# Fitting a nanobody to a Salinisphaera cytoplasmic protein

How can one binder cover greasy side chains while satisfying the polar groups between them? This site on a cytoplasmic protein from Salinisphaera posed that problem, with aromatic and aliphatic residues lying among carboxylates and exposed loop backbone.

The target sequence: MSGHRPVRRAARRGPADIGLPTLHRLHAMTTHHREQILRSRVLGCFVCLIRFDVNAIDTWWDPDDHGIGQTATCPYCGLDTVIGDAMGVELTDDLLSALEDYLFWRIES

The starting nanobody: QVQLQESGGGLVQAGGSLRLSCTYSGQISSILMLGWFRQAPGKERETVATIVTRIDKTQYADAVKGRFTISRDNAKDTVYLEMNSLKPEDTAVYYCASRDSGYSAGEFRNWGQGTQVTVSS

The predicted pose of the binder on its target:
Amino acid sequence: MSGHRPVRRAARRGPADIGLPTLHRLHAMTTHHREQILRSRVLGCFVCLIRFDVNAIDTWWDPDDHGIGQTATCPYCGLDTVIGDAMGVELTDDLLSALEDYLFWRIES
Amino acid sequence: QVQLQESGGGLVQAGGSLRLSCTYSGQISSILMLGWFRQAPGKERETVATIVTRIDKTQYADAVKGRFTISRDNAKDTVYLEMNSLKPEDTAVYYCASRDSGYSAGEFRNWGQGTQVTVSS
């Protein structure tokens, strides 16, 4: 991923501060992650750039064989862009912004 | 399912302005994100601007920041791309697309047919 955006370096943290393998892993884990979401103390939406706790989640996608949704959605924007700290990361503003940039540039097909 | 139709493309002089429209229909309550994309001959399709419908959050490609504006009119089920200070480099087919609820892969899955924008020098 390109790590050089010189006009915005101070205001926007680039992927070089958070490794590309971590961003890729976290994005791949944004589906069927109910267990990690329920174990998290802090959740975040990387599109809304906000944090909240599990009590804010009201809609889940991808029901299992028992009808239990496995993918959390953001209570504000509705997207499947929720991550939690139980996924092995600290949910900083830098991390959320880096994931948003990663998602934005993945629209290539 | 969502259907998208672009309009408003055409030929314009460098420095000029143009407004593209994209009308969406069908299961429109499922739309979570709308975007404008473009593809110039011999180049890959690229994101131009996006809007998250429930919170009206916009993002722009660096090349168009300050010149292009994405907006929505909910009463008309239409998303716009207002393009100002147009350059020959903006010449491309412009596409409207939506990202809908229930798509766990997070991809834009509904696309219009495209509208040609040509900016002459």

Numbering runs sequentially along each chain, not by an antibody scheme. Initially, the nanobody's CDR1 and CDR3 met target W61, CDR2 lay against target V47, C77, L79, E100 and F104, and the framework touched target F104 and I107. All structures and binding changes here were computed, and none was measured at the bench.

## V52G/S104G/G106R

V52G/S104G/G106R was predicted to weaken affinity greatly. Binder V52 had rested against target V47 and L79, whereas the two CDR3 positions only grazed the surface. Glycine may have emptied that hydrophobic contact, but the mutant could not be placed reliably enough to tell.

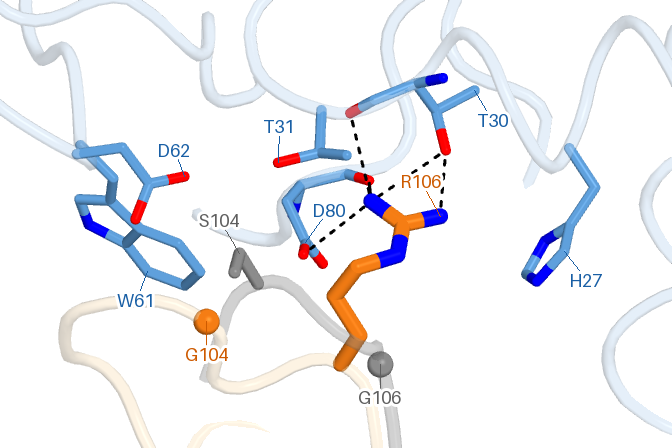
G106R and S104G near target H27, W61 and D80, with old side chains gray, new ones orange and target residues blue. Here and below, any dashes link polar atoms that lie close in one sampled model; the discussion ignores those that don't recur across predictions.

## T50S/S101D/S104A

The T50S/S101D/S104A mutant roughly kept its predicted affinity. Binder S50 only brushed target F104, which threonine had covered, while D101 stayed against target W61 and binder R99 reached target L79. Losses and gains may have cancelled, and the starting design was retained.

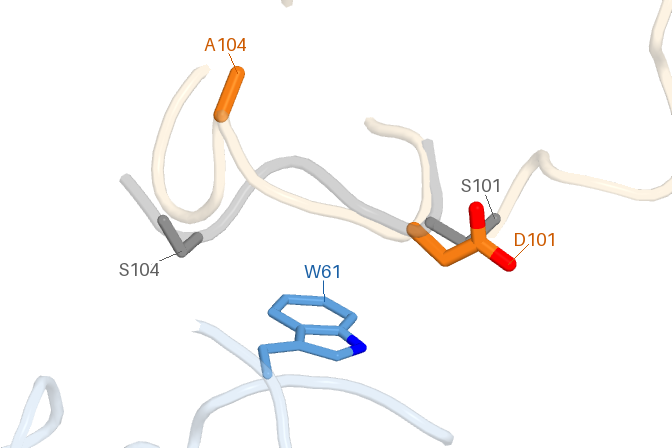
S104A and S101D near target W61, with the old binder overlaid on the new pose.

## V52M/Y103E

With V52M/Y103E, modelled engagement with the target faded. Methionine kept valine's partners and added target C77, so lost packing did not explain the decline. The new glutamate lay near target D62, where like charges may have repelled.

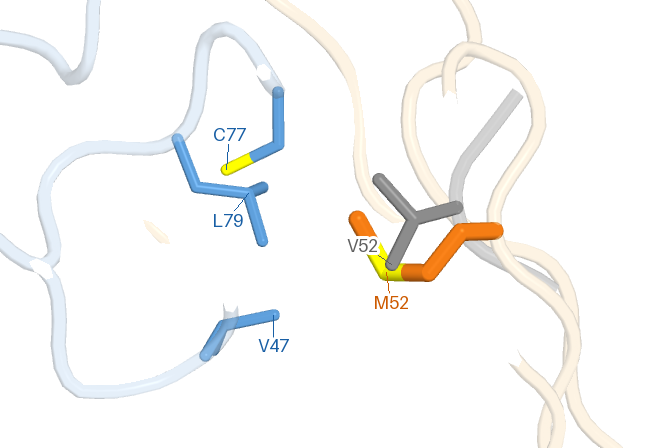
V52M beside target V47, C77 and L79.

## R54S/S104G/F108M

R54S/S104G/F108M was predicted to engage the target less strongly than the starting design did. Binder S54 hydrogen-bonded to the backbone of target C77, but M108 in CDR3 lost the hold that phenylalanine had on target I107. The missing ring was one plausible cost.

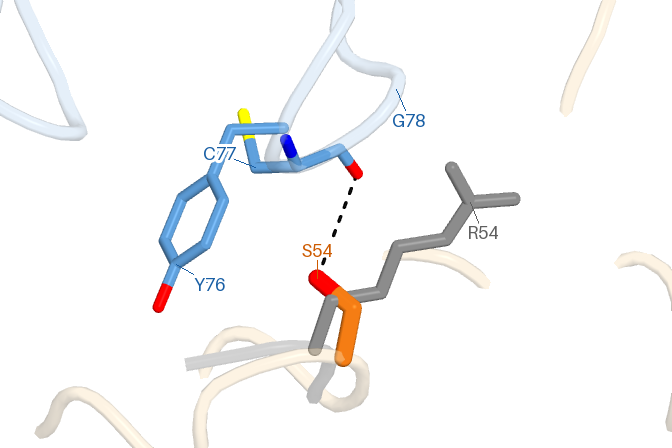
R54S beside target Y76, C77 and G78.

## L32R/T50W/K57I

The computed effect of L32R/T50W/K57I on binding was strongly negative. No dependable complex emerged. Binder L32 had covered target W61 and L79, T50 had met target F104, and K57 had formed a salt bridge with target E100. Added charge, added bulk or the lost ion pair could each have hurt.

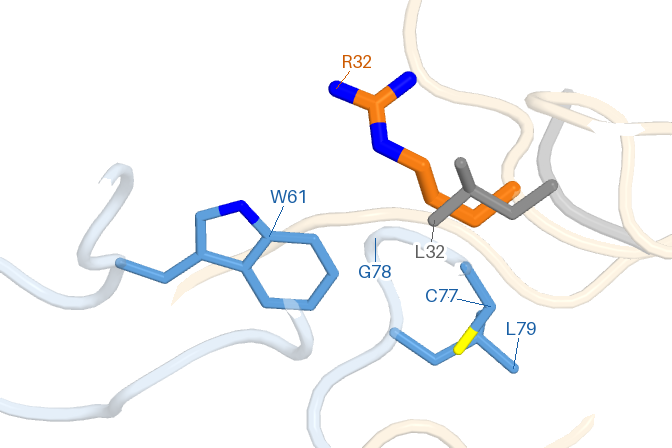
L32R near target W61, G78 and L79.

## G102P/G106Q

G102P/G106Q improved predicted affinity and became the best design so far. Where glycine had offered little, binder Q106 hydrogen-bonded to target H27, T30 and the backbone of D80, and leaned on target L103. Binder P102 hardly touched target W61 but may have stiffened CDR3, so either replacement could have contributed.

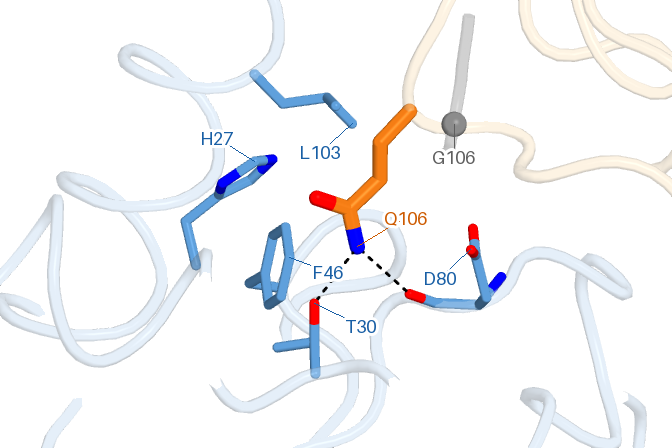
G106Q among target H27, T30, D80 and L103.

## R54S/S104G/E107V

The R54S/S104G/E107V mutant gained predicted affinity, and all three replacements were carried forward. Binder S54 again bonded to the backbone of target C77, and G104 remained peripheral. Valine replaced an acid beside target E108, perhaps relieving repulsion. The earlier R54S/S104G mutant had a different background and third replacement, so it could not isolate the cause.

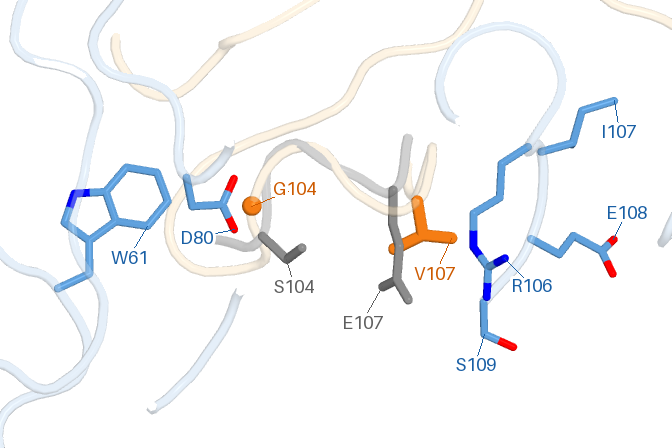
E107V and S104G near target W61, D80 and E108.

## G104H/V107N

For G104H/V107N, predicted engagement fell sharply. Histidine pressed against target D80 and asparagine stayed on target E108, but the binder shifted, losing framework contacts with target W105 and I107. Position 104 may have lacked room for a ring.

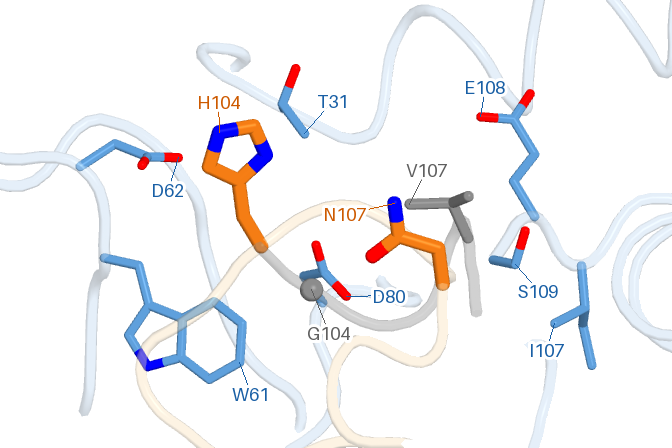
G104H and V107N near target W61, D80 and E108.

## I55N/S101Q

I55N/S101Q was expected to engage the target about as strongly as the best design so far, and was not kept. Asparagine loosened the packing that isoleucine had made with target Y76 and C77, while binder Q101 stayed on target W61. A new backbone hydrogen bond from binder A105 to target H27 may have helped compensate.

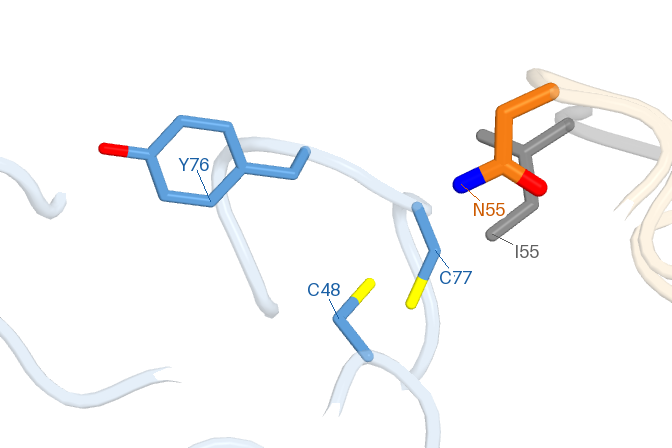
I55N beside target C48, Y76 and C77.

## R99D/A105F

R99D/A105F had a large negative effect on modelled binding. Binder R99 in CDR3 had been hydrogen-bonding to the backbone of target L103 and R106. Aspartate, short and unable to donate such bonds, found no stable partner. Phenylalanine also gave up alanine's packing on target L79 and its backbone bond to target D80.

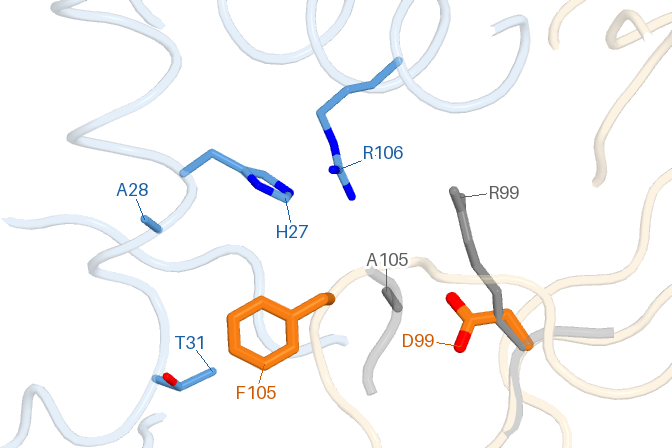
A105F and R99D near target H27, T31 and R106, with the old binder overlaid on the new pose.

## L32Q/R99K/G104T

L32Q/R99K/G104T weakened predicted affinity severely. Lysine kept the positive charge but none of arginine's contacts, suggesting that the guanidinium group's reach and hydrogen bonding mattered. Binder Q32 also traded target W61 for L79, and T104 only skimmed target D80, so the loss had no single clear source.

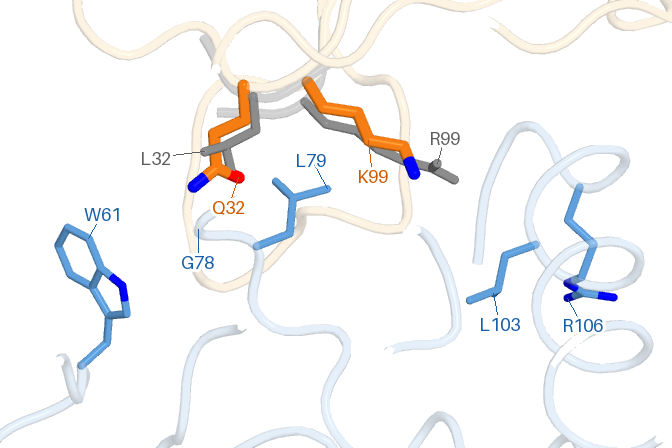
L32Q and R99K near target W61, L79, L103 and R106.

## L32K/Y103N/A105G

The L32K/Y103N/A105G mutant lost computed affinity. Binder K32 lay on target W61 and L79, bringing a charge to a hydrophobic patch, and N103 made only glancing contact. Glycine lost alanine's interactions with target L79 and D80, possibly by loosening the loop.

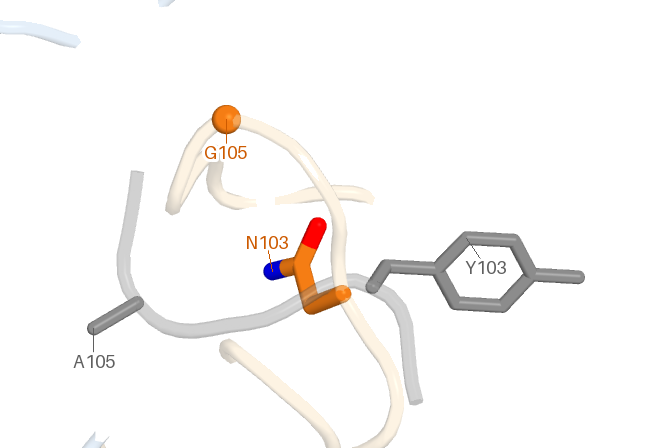
A105G and Y103N, with the old binder overlaid on the new pose.

## T50V/S101W

With T50V/S101W, expected engagement dropped steeply. Yet binder V50 still met target F104, and W101 still met target W61. Only the contact between binder I55 and target Y76 disappeared, leaving so large a loss unexplained.

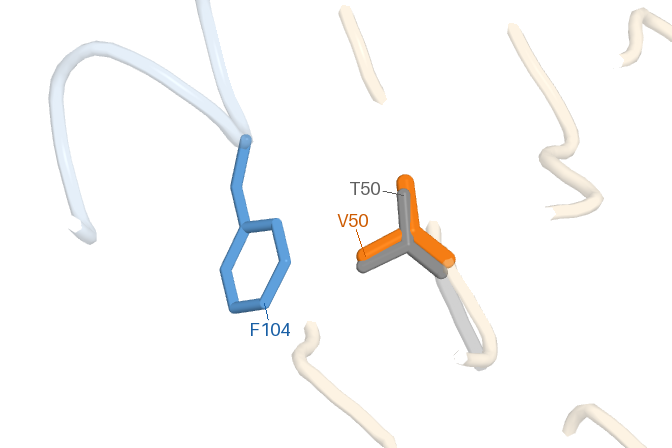
T50V beside target F104.

## Y103Q/A105D

In the prediction, Y103Q/A105D engaged the target less strongly than the best design so far. Binder Y103 had had no stable partner to lose, but D105 exchanged alanine's contacts for a backbone bond to target R106. Binder R99 left the target backbone for a salt bridge with target D80, apparently a poor trade.

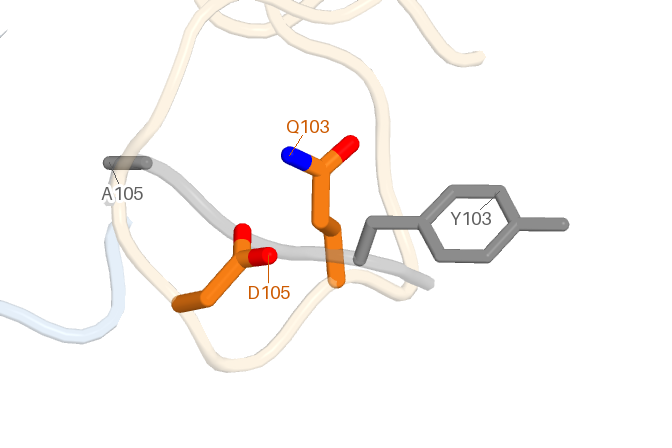
A105D and Y103Q, with the old binder overlaid on the new pose.

## R99Y/V107F

The predicted effect of R99Y/V107F on binding was heavily negative. Tyrosine reached target D80 and F104 in place of arginine's backbone bonds, and phenylalanine lost valine's contact with target E108. The nanobody moved, and its T47 and T50 came away from target F104.

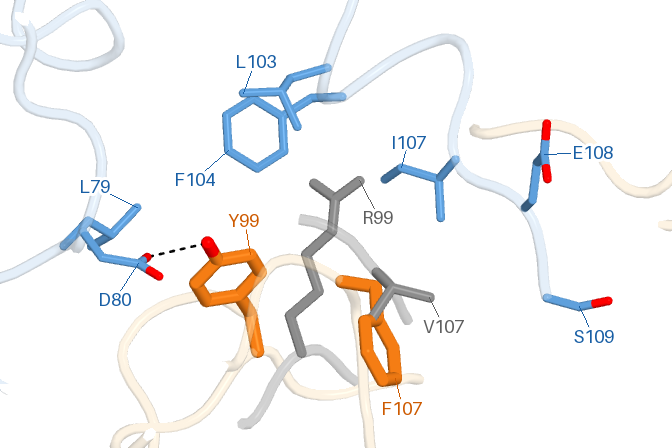
R99Y and V107F near target D80, L103, F104 and E108.

## Y103P/F108Y

Y103P/F108Y was predicted to improve affinity and became the best design so far. Binder F108 had become marginal, whereas Y108 formed a backbone-to-backbone hydrogen bond with target E108. Binder P103 only grazed target D80, and binder M33 gained contact with target L79. Since the new bond did not use tyrosine's hydroxyl, the pair may have helped by reshaping CDR3.

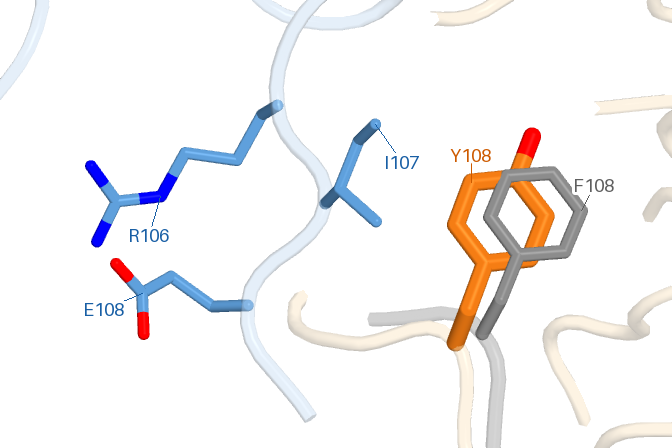
F108Y beside target R106, I107 and E108.

## I55V/G104R/Y108V

The I55V/G104R/Y108V mutant lost much of its predicted affinity. It had no trustworthy placement, so the cause stayed uncertain. Arginine may have crowded target W61 and D80, while the valines could have disturbed contacts with target C77 and E108.

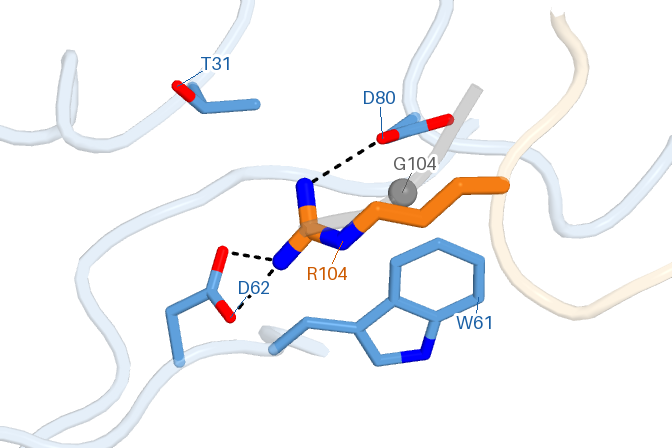
G104R near target T31, W61, D62 and D80.

## R99V/P103T

For R99V/P103T, computed engagement declined. Neither new residue held a lasting contact. Arginine's backbone bonds vanished, as did the bond between binder Y108 and target E108. New interactions from binder Q106 to target H27 and D80 seemingly could not make up for them.

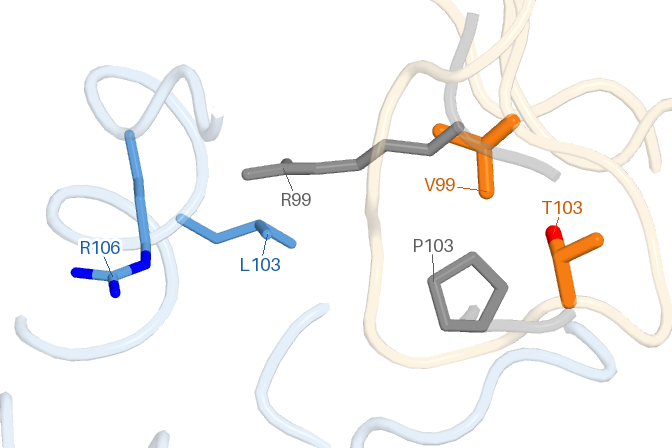
R99V and P103T near target L103 and R106.

## The resulting nanobody

The best design overall carried R54S/G102P/Y103P/S104G/G106Q/E107V/F108Y. Its interface was modelled with confidence, and its predicted binding was far better than the starting design's.

Its sequence: QVQLQESGGGLVQAGGSLRLSCTYSGQISSILMLGWFRQAPGKERETVATIVTSIDKTQYADAVKGRFTISRDNAKDTVYLEMNSLKPEDTAVYYCASRDSPPGAQVYRNWGQGTQVTVSS

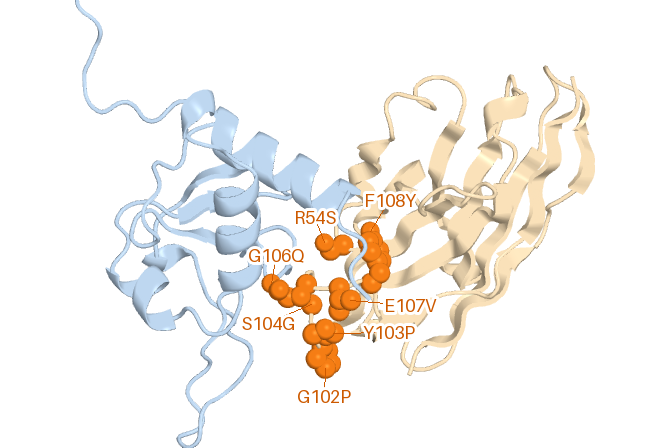
The final complex, with the target pale blue, the binder pale orange and side chains that differ from the start as orange spheres.

## What this target wants from a binder

The predictions favored hydrophobic cover combined with hydrogen bonds to exposed backbone, though replacements always came in groups, so individual preferences remain inferences. Binder L32, M33 and V52 covered the patch formed by target V47, W61 and L79. Binder T47 and T50 met target F104, and binder F37 and W111 met target I107.

Among polar groups, the favored binder had lysine at 57 for target E100, serine at 54 for the target C77 backbone, arginine at 99 for the target L103 and R106 backbone, and glutamine at 106 for target H27 and T30. Its CDR3 did best with prolines at 102 and 103, a small residue at 104, alanine at 105, valine at 107 and an aromatic residue at 108.

The predictions argued against polar or charged residues at binder position 32, bulk at 104, and replacing binder V52, R99 or A105. Every mutant containing such a change was predicted to bind less well.